# Recognition of a Chlamydiia PIN domain by a minibinder

A protein surface that mixes exposed backbone with hydrophobic and charged side chains poses a double problem. A partner must replace the hydrogen bonds that polar groups made with water, and it must also fit the nonpolar surface between them. A 79-residue minibinder faced this problem on a PIN domain-containing protein from Chlamydiia.

Target sequence: MQQTIALFGEAEKGETGALQLIRNVPQLNETLGHPPTESRGIYFAIQFLLFEQEVLYVRVKEEGFSTKDYLKGMKVLLKSKEIPPLSALCLPGVGDARIIDAACPVANAHGALFVTTEQDLYDYLTSLQLPDIE

Starting binder sequence: SPPEIVIVISPDEDPRLKRRILRILREVRREGLSPEERARALAERFAELAEEFGVPALGAVARWGDDPPELPELLRRAR

The two are predicted to dock like this:
Amino acid sequence: MQQTIALFGEAEKGETGALQLIRNVPQLNETLGHPPTESRGIYFAIQFLLFEQEVLYVRVKEEGFSTKDYLKGMKVLLKSKEIPPLSALCLPGVGDARIIDAACPVANAHGALFVTTEQDLYDYLTSLQLPDIE
Amino acid sequence: SPPEIVIVISPDEDPRLKRRILRILREVRREGLSPEERARALAERFAELAEEFGVPALGAVARWGDDPPELPELLRRAR
Repeated sequence: MQQTIALFGEAEKGETGALQLIRNVPQLNETLGHPPTESRGIYFAIQFLLFEQEVLYVRVKEEGFSTKDYLKGMKVLLKSKEIPPLSALCLPGVGDARIIDAACPVANAHGALFVTTEQDLYDYLTSLQLPDIE
Repeated sequence: SPPEIVIVISPDEDPRLKRRILRILREVRREGLSPEERARALAERFAELAEEFGVPALGAVARWGDDPPELPELLRRAR
């Protein structure tokens, strides 16, 4: 287990904008509770954990919409001295340029990539108004 | 739930790269492909683009839950 993914998502419990290092599925359930309806974050966490990766989970109130929770978590990722090496950041449901653009310097500071989805990437890039493609 | 096409991408700030990625996404979307075909088309197009721009991580495309995960290996290689 040499890879850690910083993953933002909804949860049943836990402080929003705070980091929880999760190493296995039983710990995920104990720490964050049952997956909320329509939430993508816990589903992604299970996938990472089943494939030998650790998850640094950042709870947000509503995926894609709770901008302050995302920014709070990013601030902690930049300030905390106890962050393990990050392989990637993952923000399911987020195509909002304000959130993604704030995540870029965080990813760069950790030498991390983005793990995203086709739809989220499409939403992000279309929001940037790249005129020569319009 | 709908199939997930997951993409690994560098946090590259180059607007030209972003424009090329968007063009690829739009072109593949209009082709009416199945999700598996679209994932394969995106992977091919992104790999070509990654070589052109010299970026290590563009073009890793996977579907969740169907295959042994390529994602951890792709993340390892992209670093």

Every structure and every effect on binding described here came from computation, not experiment.

In the starting model, the binder's first strand paired with the target's backbone, binder I5, I7 and I9 meeting target E118, T116 and F114, respectively. The binder's first helix lay against target L121, Y122 and L125, while its third helix reached target F48, F51 and L113. Each mutant was made from, and compared with, the best design up to that point, called the working design.

## The loops and helices flanking the strand

As a variant of the starting design, P11L+E13L+L22V+R26T was predicted to be about equally effective. In the loop after the strand, binder L11 kept target C104 and F114 and gained A103, but gave up A107, N108 and L113. In the first helix, the shorter V22 retained only target L125. Binder positions 13 and 26 had contributed little contact to begin with, and the starting design was kept.

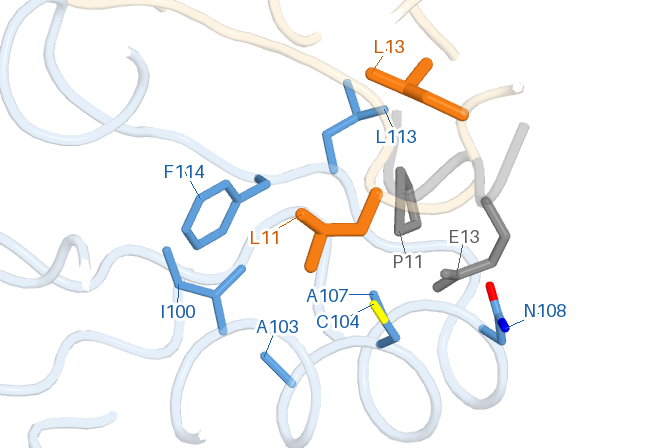
P11L and E13L near target C104, A107 and F114, with old side chains in gray, new ones in orange and target residues in blue. Each close-up shows one of several predicted models, with close polar atoms joined by dashes; the text goes by what most predictions agree on, which may be fewer bonds.

The E4S+L75F form gripped the target about as tightly in the model and was not adopted. Serine removed the salt bridge from binder loop residue E4 to target R40, while F75 in the third helix settled against target I5, A88 and V115, which leucine had only grazed. The two effects may have cancelled, or both may have been small.

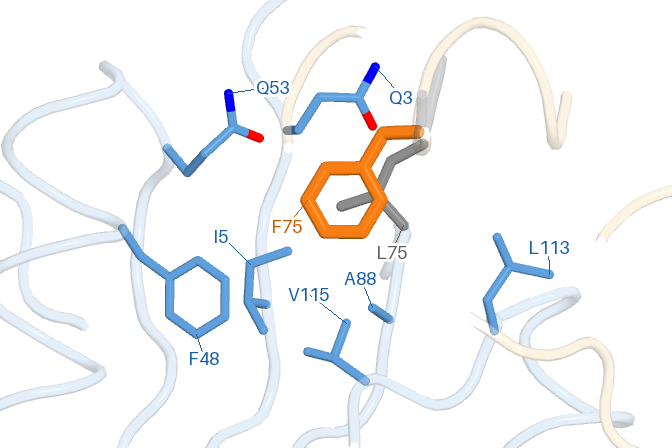
L75F among target I5, A88, L113 and V115.

By calculation, E4D+L22V was a non-event for binding, and it too was set aside. Binder D4 preserved the salt bridge to target R40, and V22 again lost target Y122 and T126 while holding L125. The full reach of leucine at position 22 therefore seemed dispensable.

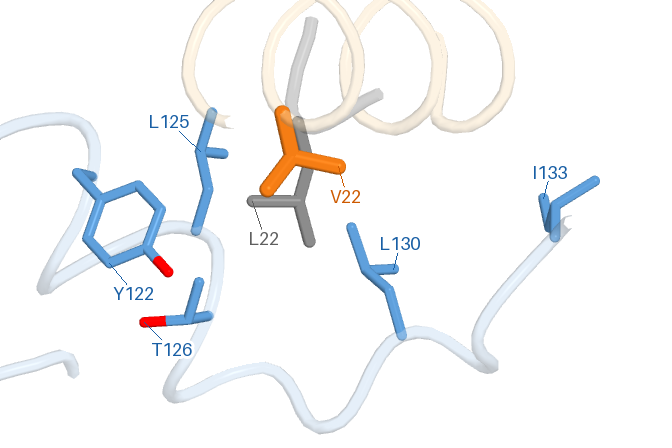
L22V facing target Y122, L125 and T126.

## The paired strand

In the presence of I9K+R26K, predicted binding was diminished. Binder I9 had hydrogen-bonded to the backbone of target F114 and rested on L121, and lysine did neither. Binder K26 gained a contact with target Y122, so the likelier cause was a charge placed at a nonpolar site on the strand.

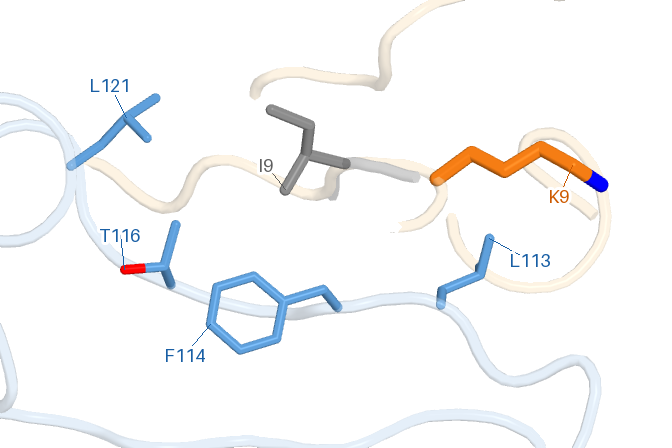
I9K beside target L113, F114 and L121.

With I7T+V8I+I9Q+L25Y included, the binder was expected to fall far short of the working design. It shifted on the target, and its positions 7 and 9 lost their backbone bonds and their contacts with target L121. Binder I8 paired with target T116 instead, and Y25 ended up against target I46. Making two inward-facing strand residues polar plausibly upset the register, although no replacement was tested alone.

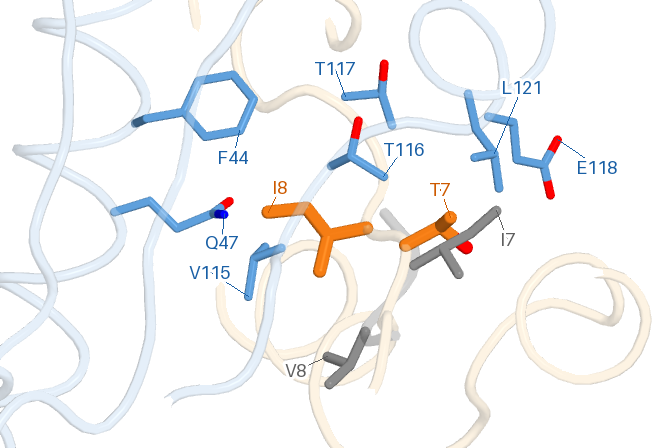
I7T and V8I with target F44, V115, T116 and E118.

On this prediction, I5V+I9L made binding stronger, and it became the working design. Binder V5 kept the backbone bond and packing with target E118. L9 kept its backbone bond to target F114 and now laid its side chain against that residue in place of L121. Leucine branches farther from the backbone than isoleucine and may have fitted better, but distant contacts also appeared, including one between binder W64 and target F51.

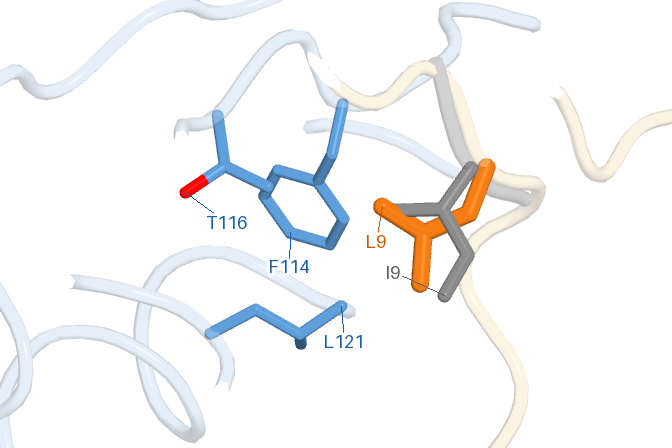
I9L beside target F114, T116 and L121.

## The helical faces

As a variant of the new working design, R19W+L25W was predicted to be a far weaker binder. In the first helix, W19 touched target L130 and I133 as arginine had. W25 gained a hydrogen bond to target E118 but left L121, and binder R29 lost its hold on target Q119 and Y122. The indole at position 25 may have been too bulky for the helix to seat properly.

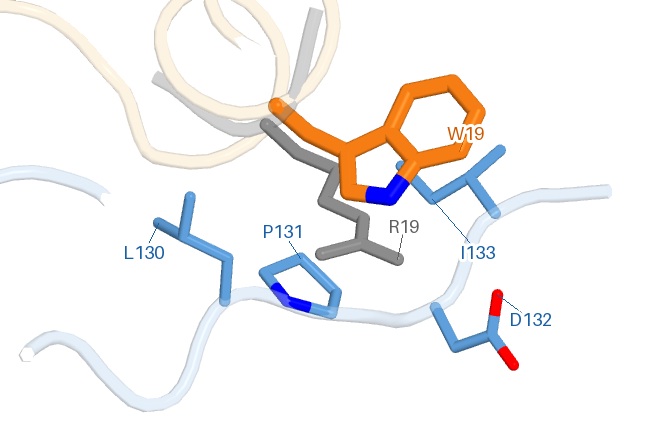
R19W near target L130, P131 and I133.

The P68F+P69A+L74M+L75I form gripped the target more tightly in the model, and all four replacements in the third helix were carried forward. Binder P68 had made no lasting contact, whereas F68 lay against target Q47 and F51, and A69 also met F51. I75 exchanged target V115 for Q3, S87, A88 and L113, while M74 stayed off the interface. Broader nonpolar coverage probably outweighed the aromatic contacts lost by binder W64, but the credit belonged to the group.

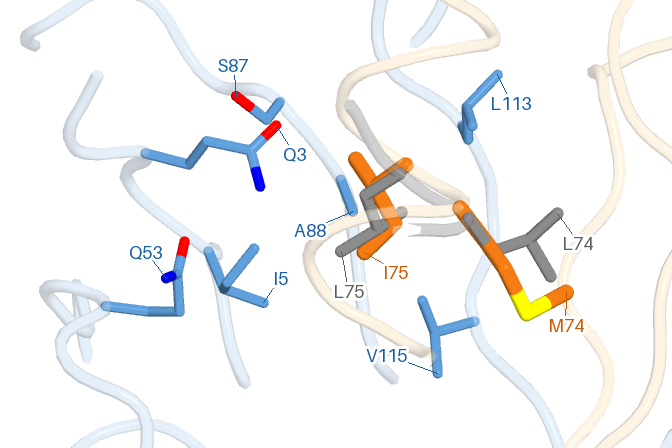
L75I and L74M, shown with target Q3, S87, A88 and L113.

## The strand and the neighbouring helix

By calculation, I7D+L9M was a large loss for binding. The binder shifted, and its positions 5, 7 and 9 all lost their backbone bonds. Binder I7 had nestled among target T116, T117, E118 and L121. A carboxylate there would have had to shed water next to an acidic residue, a plausible reason for the displacement.

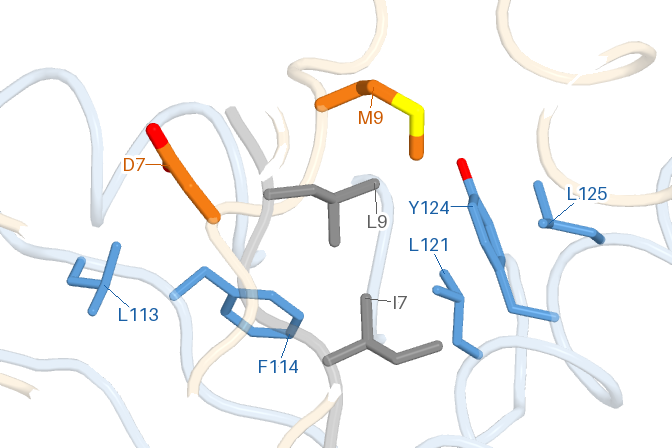
I7D and L9M near target L113, F114 and L121, with the old binder laid onto the new pose.

In the presence of R19V+R29K, modelled binding appeared unaffected, and the working design stood. Binder V19 kept target L130 and I133 and added P131, while K29 gave up arginine's packing against target Y122. Neither arginine of the first helix seemed essential.

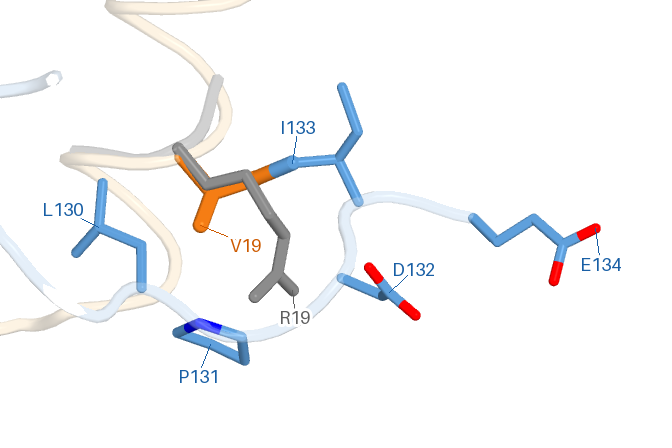
R19V along target L130, P131 and I133.

With E4D+S10N+L25V+A69L included, the binder was expected to underperform the working design. Binder D4 lost the salt bridge to target R40, and V25 kept target Y122 but no longer reached L121. N10 gained packing against target L113, and L69 stayed on target F51. Because loss of that salt bridge had been tolerated earlier, the shortened side chain at position 25 was the stronger suspect.

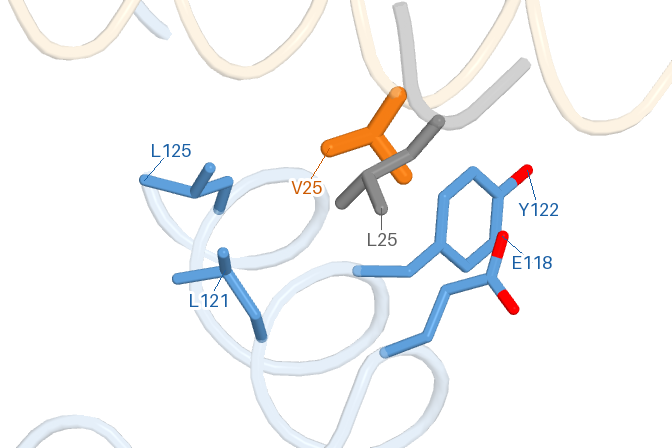
L25V opposite target L121 and Y122.

On this prediction, I7D+R23Q made binding much weaker. Binder D7 held no persistent contact, and the backbone bonds to target T116 and E118 both disappeared. Binder position 23 only brushed target I133 before and after, which pointed to the aspartate as the cause.

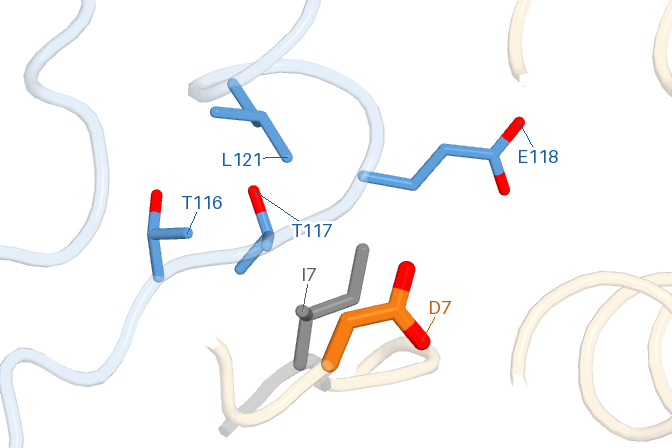
I7D with target T116, T117, E118 and L121.

As a variant of the working design, I7D+R16K was likewise computed to be a far weaker binder. The pose moved, leaving D7 just grazing target N108 and binder V5 unpaired from target E118. Binder R16 had scarcely met the target. Aspartate at position 7 had now accompanied a large loss with three different partners, strongly suggesting that this site rejected it.

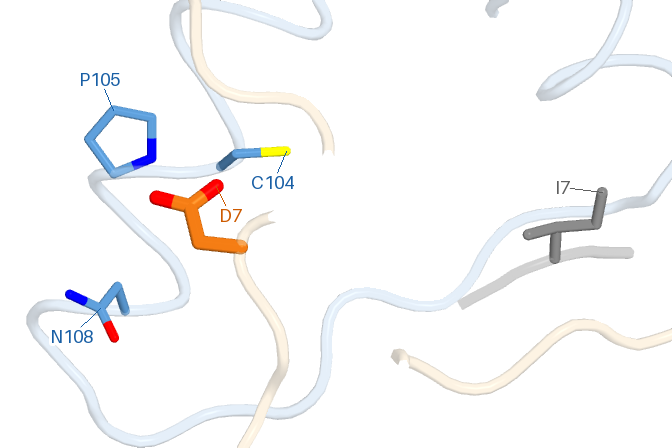
I7D near target C104, P105 and N108, with the old binder laid onto the new pose.

The E4D+V5A+R19W+L25V form gripped the target less tightly in the model. Binder D4 left target R40 and hydrogen-bonded to the backbone of target E118 and Q119, which brought it near the like charge of E118. Binder A5 and W19 preserved their predecessors' contacts, but V25 again lost target L121. Both repulsion and poorer packing could have contributed.

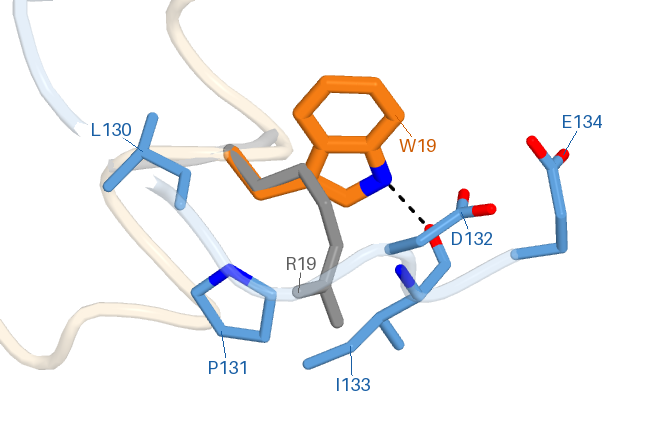
R19W beside target L130, D132 and I133.

## The strand, its adjoining loop and the aromatic patch

By calculation, P11A+K18L+F68Y+R76K made little difference to binding and was not retained. Binder A11 lost target A107, L18 lost a hydrogen bond to target Y124, and K76 lost one to the backbone of target M1. Y68 covered target Q47 and F51 as phenylalanine had. The lost hydrogen bonds were perhaps worth little because water could replace them.

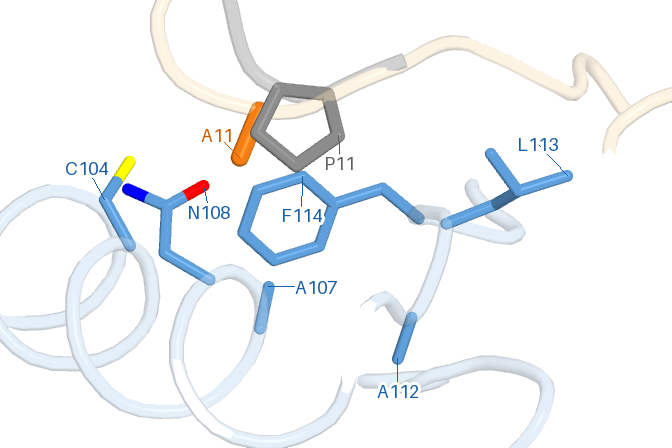
P11A near target A107 and F114.

In the presence of V5K+V6Q+L9I+R19I, predicted binding was greatly diminished. Binder K5 lost the backbone bond to target E118, although its charge might have seemed complementary. Q6 still touched target F44, I9 stayed paired with target F114 but lost L121, and I19 exchanged target I133 for P131. Fraying at the start of the strand was a plausible cause, though binder R63 also let go of target F44 and Q47.

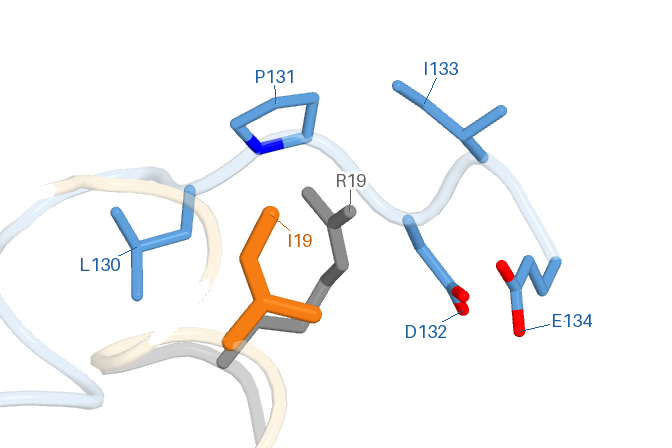
R19I beside target L130, P131 and I133.

With L9E+F68W included, the binder was expected to trail the working design by a wide margin. Binder W68 spread across target F44, Q47, F48 and F51, but E9 lost the backbone bond to target F114 and the packing against F114 and L121. As with lysine, a charge at position 9 apparently unseated that end of the strand, and wider aromatic contact did not compensate.

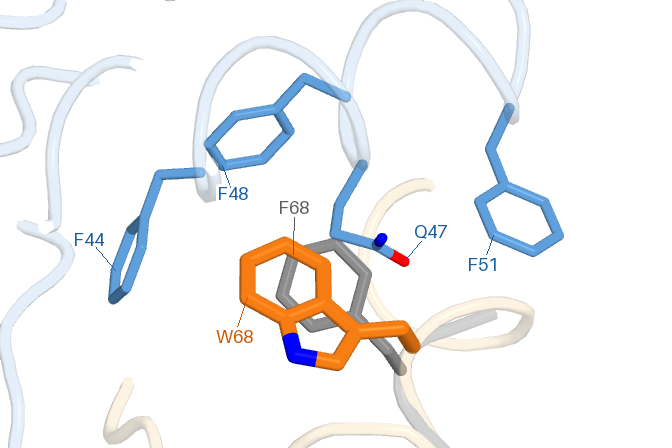
F68W against target F44, Q47, F48 and F51.

On this prediction, P11N+R63F made binding stronger, and both loop replacements were kept. Binder N11 retained target A107 and F114 while adding hydrogen bonds to target N108 and the backbone of C104, which a proline side chain could not supply. F63 gave up arginine's side-chain hydrogen bond to target Q47, kept the backbone one, and lay against target Y43, F44 and Q47. Either replacement could have produced the gain, which came despite loss of the salt bridge from binder E4 to target R40.

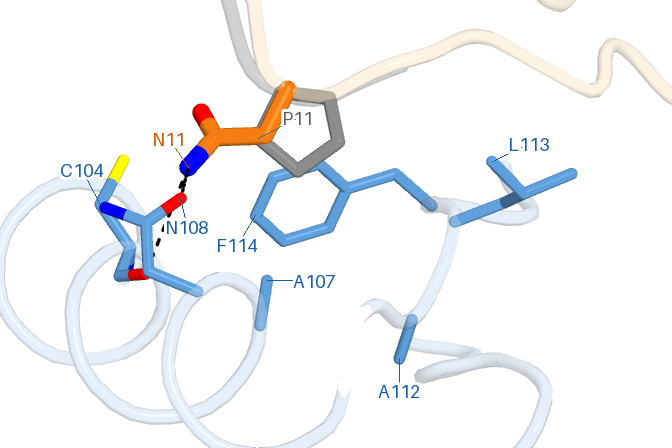
P11N with target C104, A107, N108 and F114.

## The interface as a whole

The best design combined I5V+I9L, P68F+P69A+L74M+L75I and P11N+R63F, and was predicted to bind far better than the starting design.

Final binder sequence: SPPEVVIVLSNDEDPRLKRRILRILREVRREGLSPEERARALAERFAELAEEFGVPALGAVAFWGDDFAELPEMIRRAR

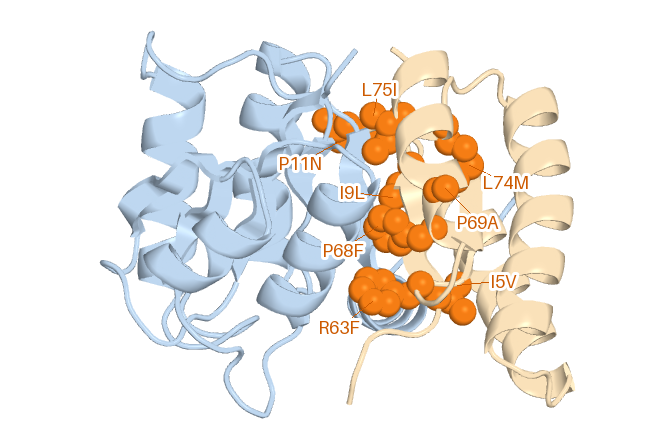
The final complex, with the target in pale blue, the binder in pale orange and side chains that differ from the start as orange spheres.

Above all, the predictions favored an intact strand pairing of binder positions 5, 7 and 9 with target E118, T116 and F114, carried by valine, isoleucine and leucine, respectively. Beside the strand, they favored leucine at binder position 25, which spanned target L121 and Y122.

Around this core, the predictions favored phenylalanines at binder positions 63 and 68 against the target's patch of Y43, F44, F48 and F51, alanine at 69, isoleucine at 75 near target L113, and a hydrogen-bonding asparagine at 11. These preferences were inferred from replacements made in groups. Binder positions 4, 18, 19, 22, 29 and 76 each tolerated at least one change.

The features to avoid were charged or polar side chains at binder positions 5, 7 and 9, and either a shorter side chain or a large aromatic one at 25. Every mutant carrying one of these was predicted to bind more weakly, whatever contacts it gained elsewhere.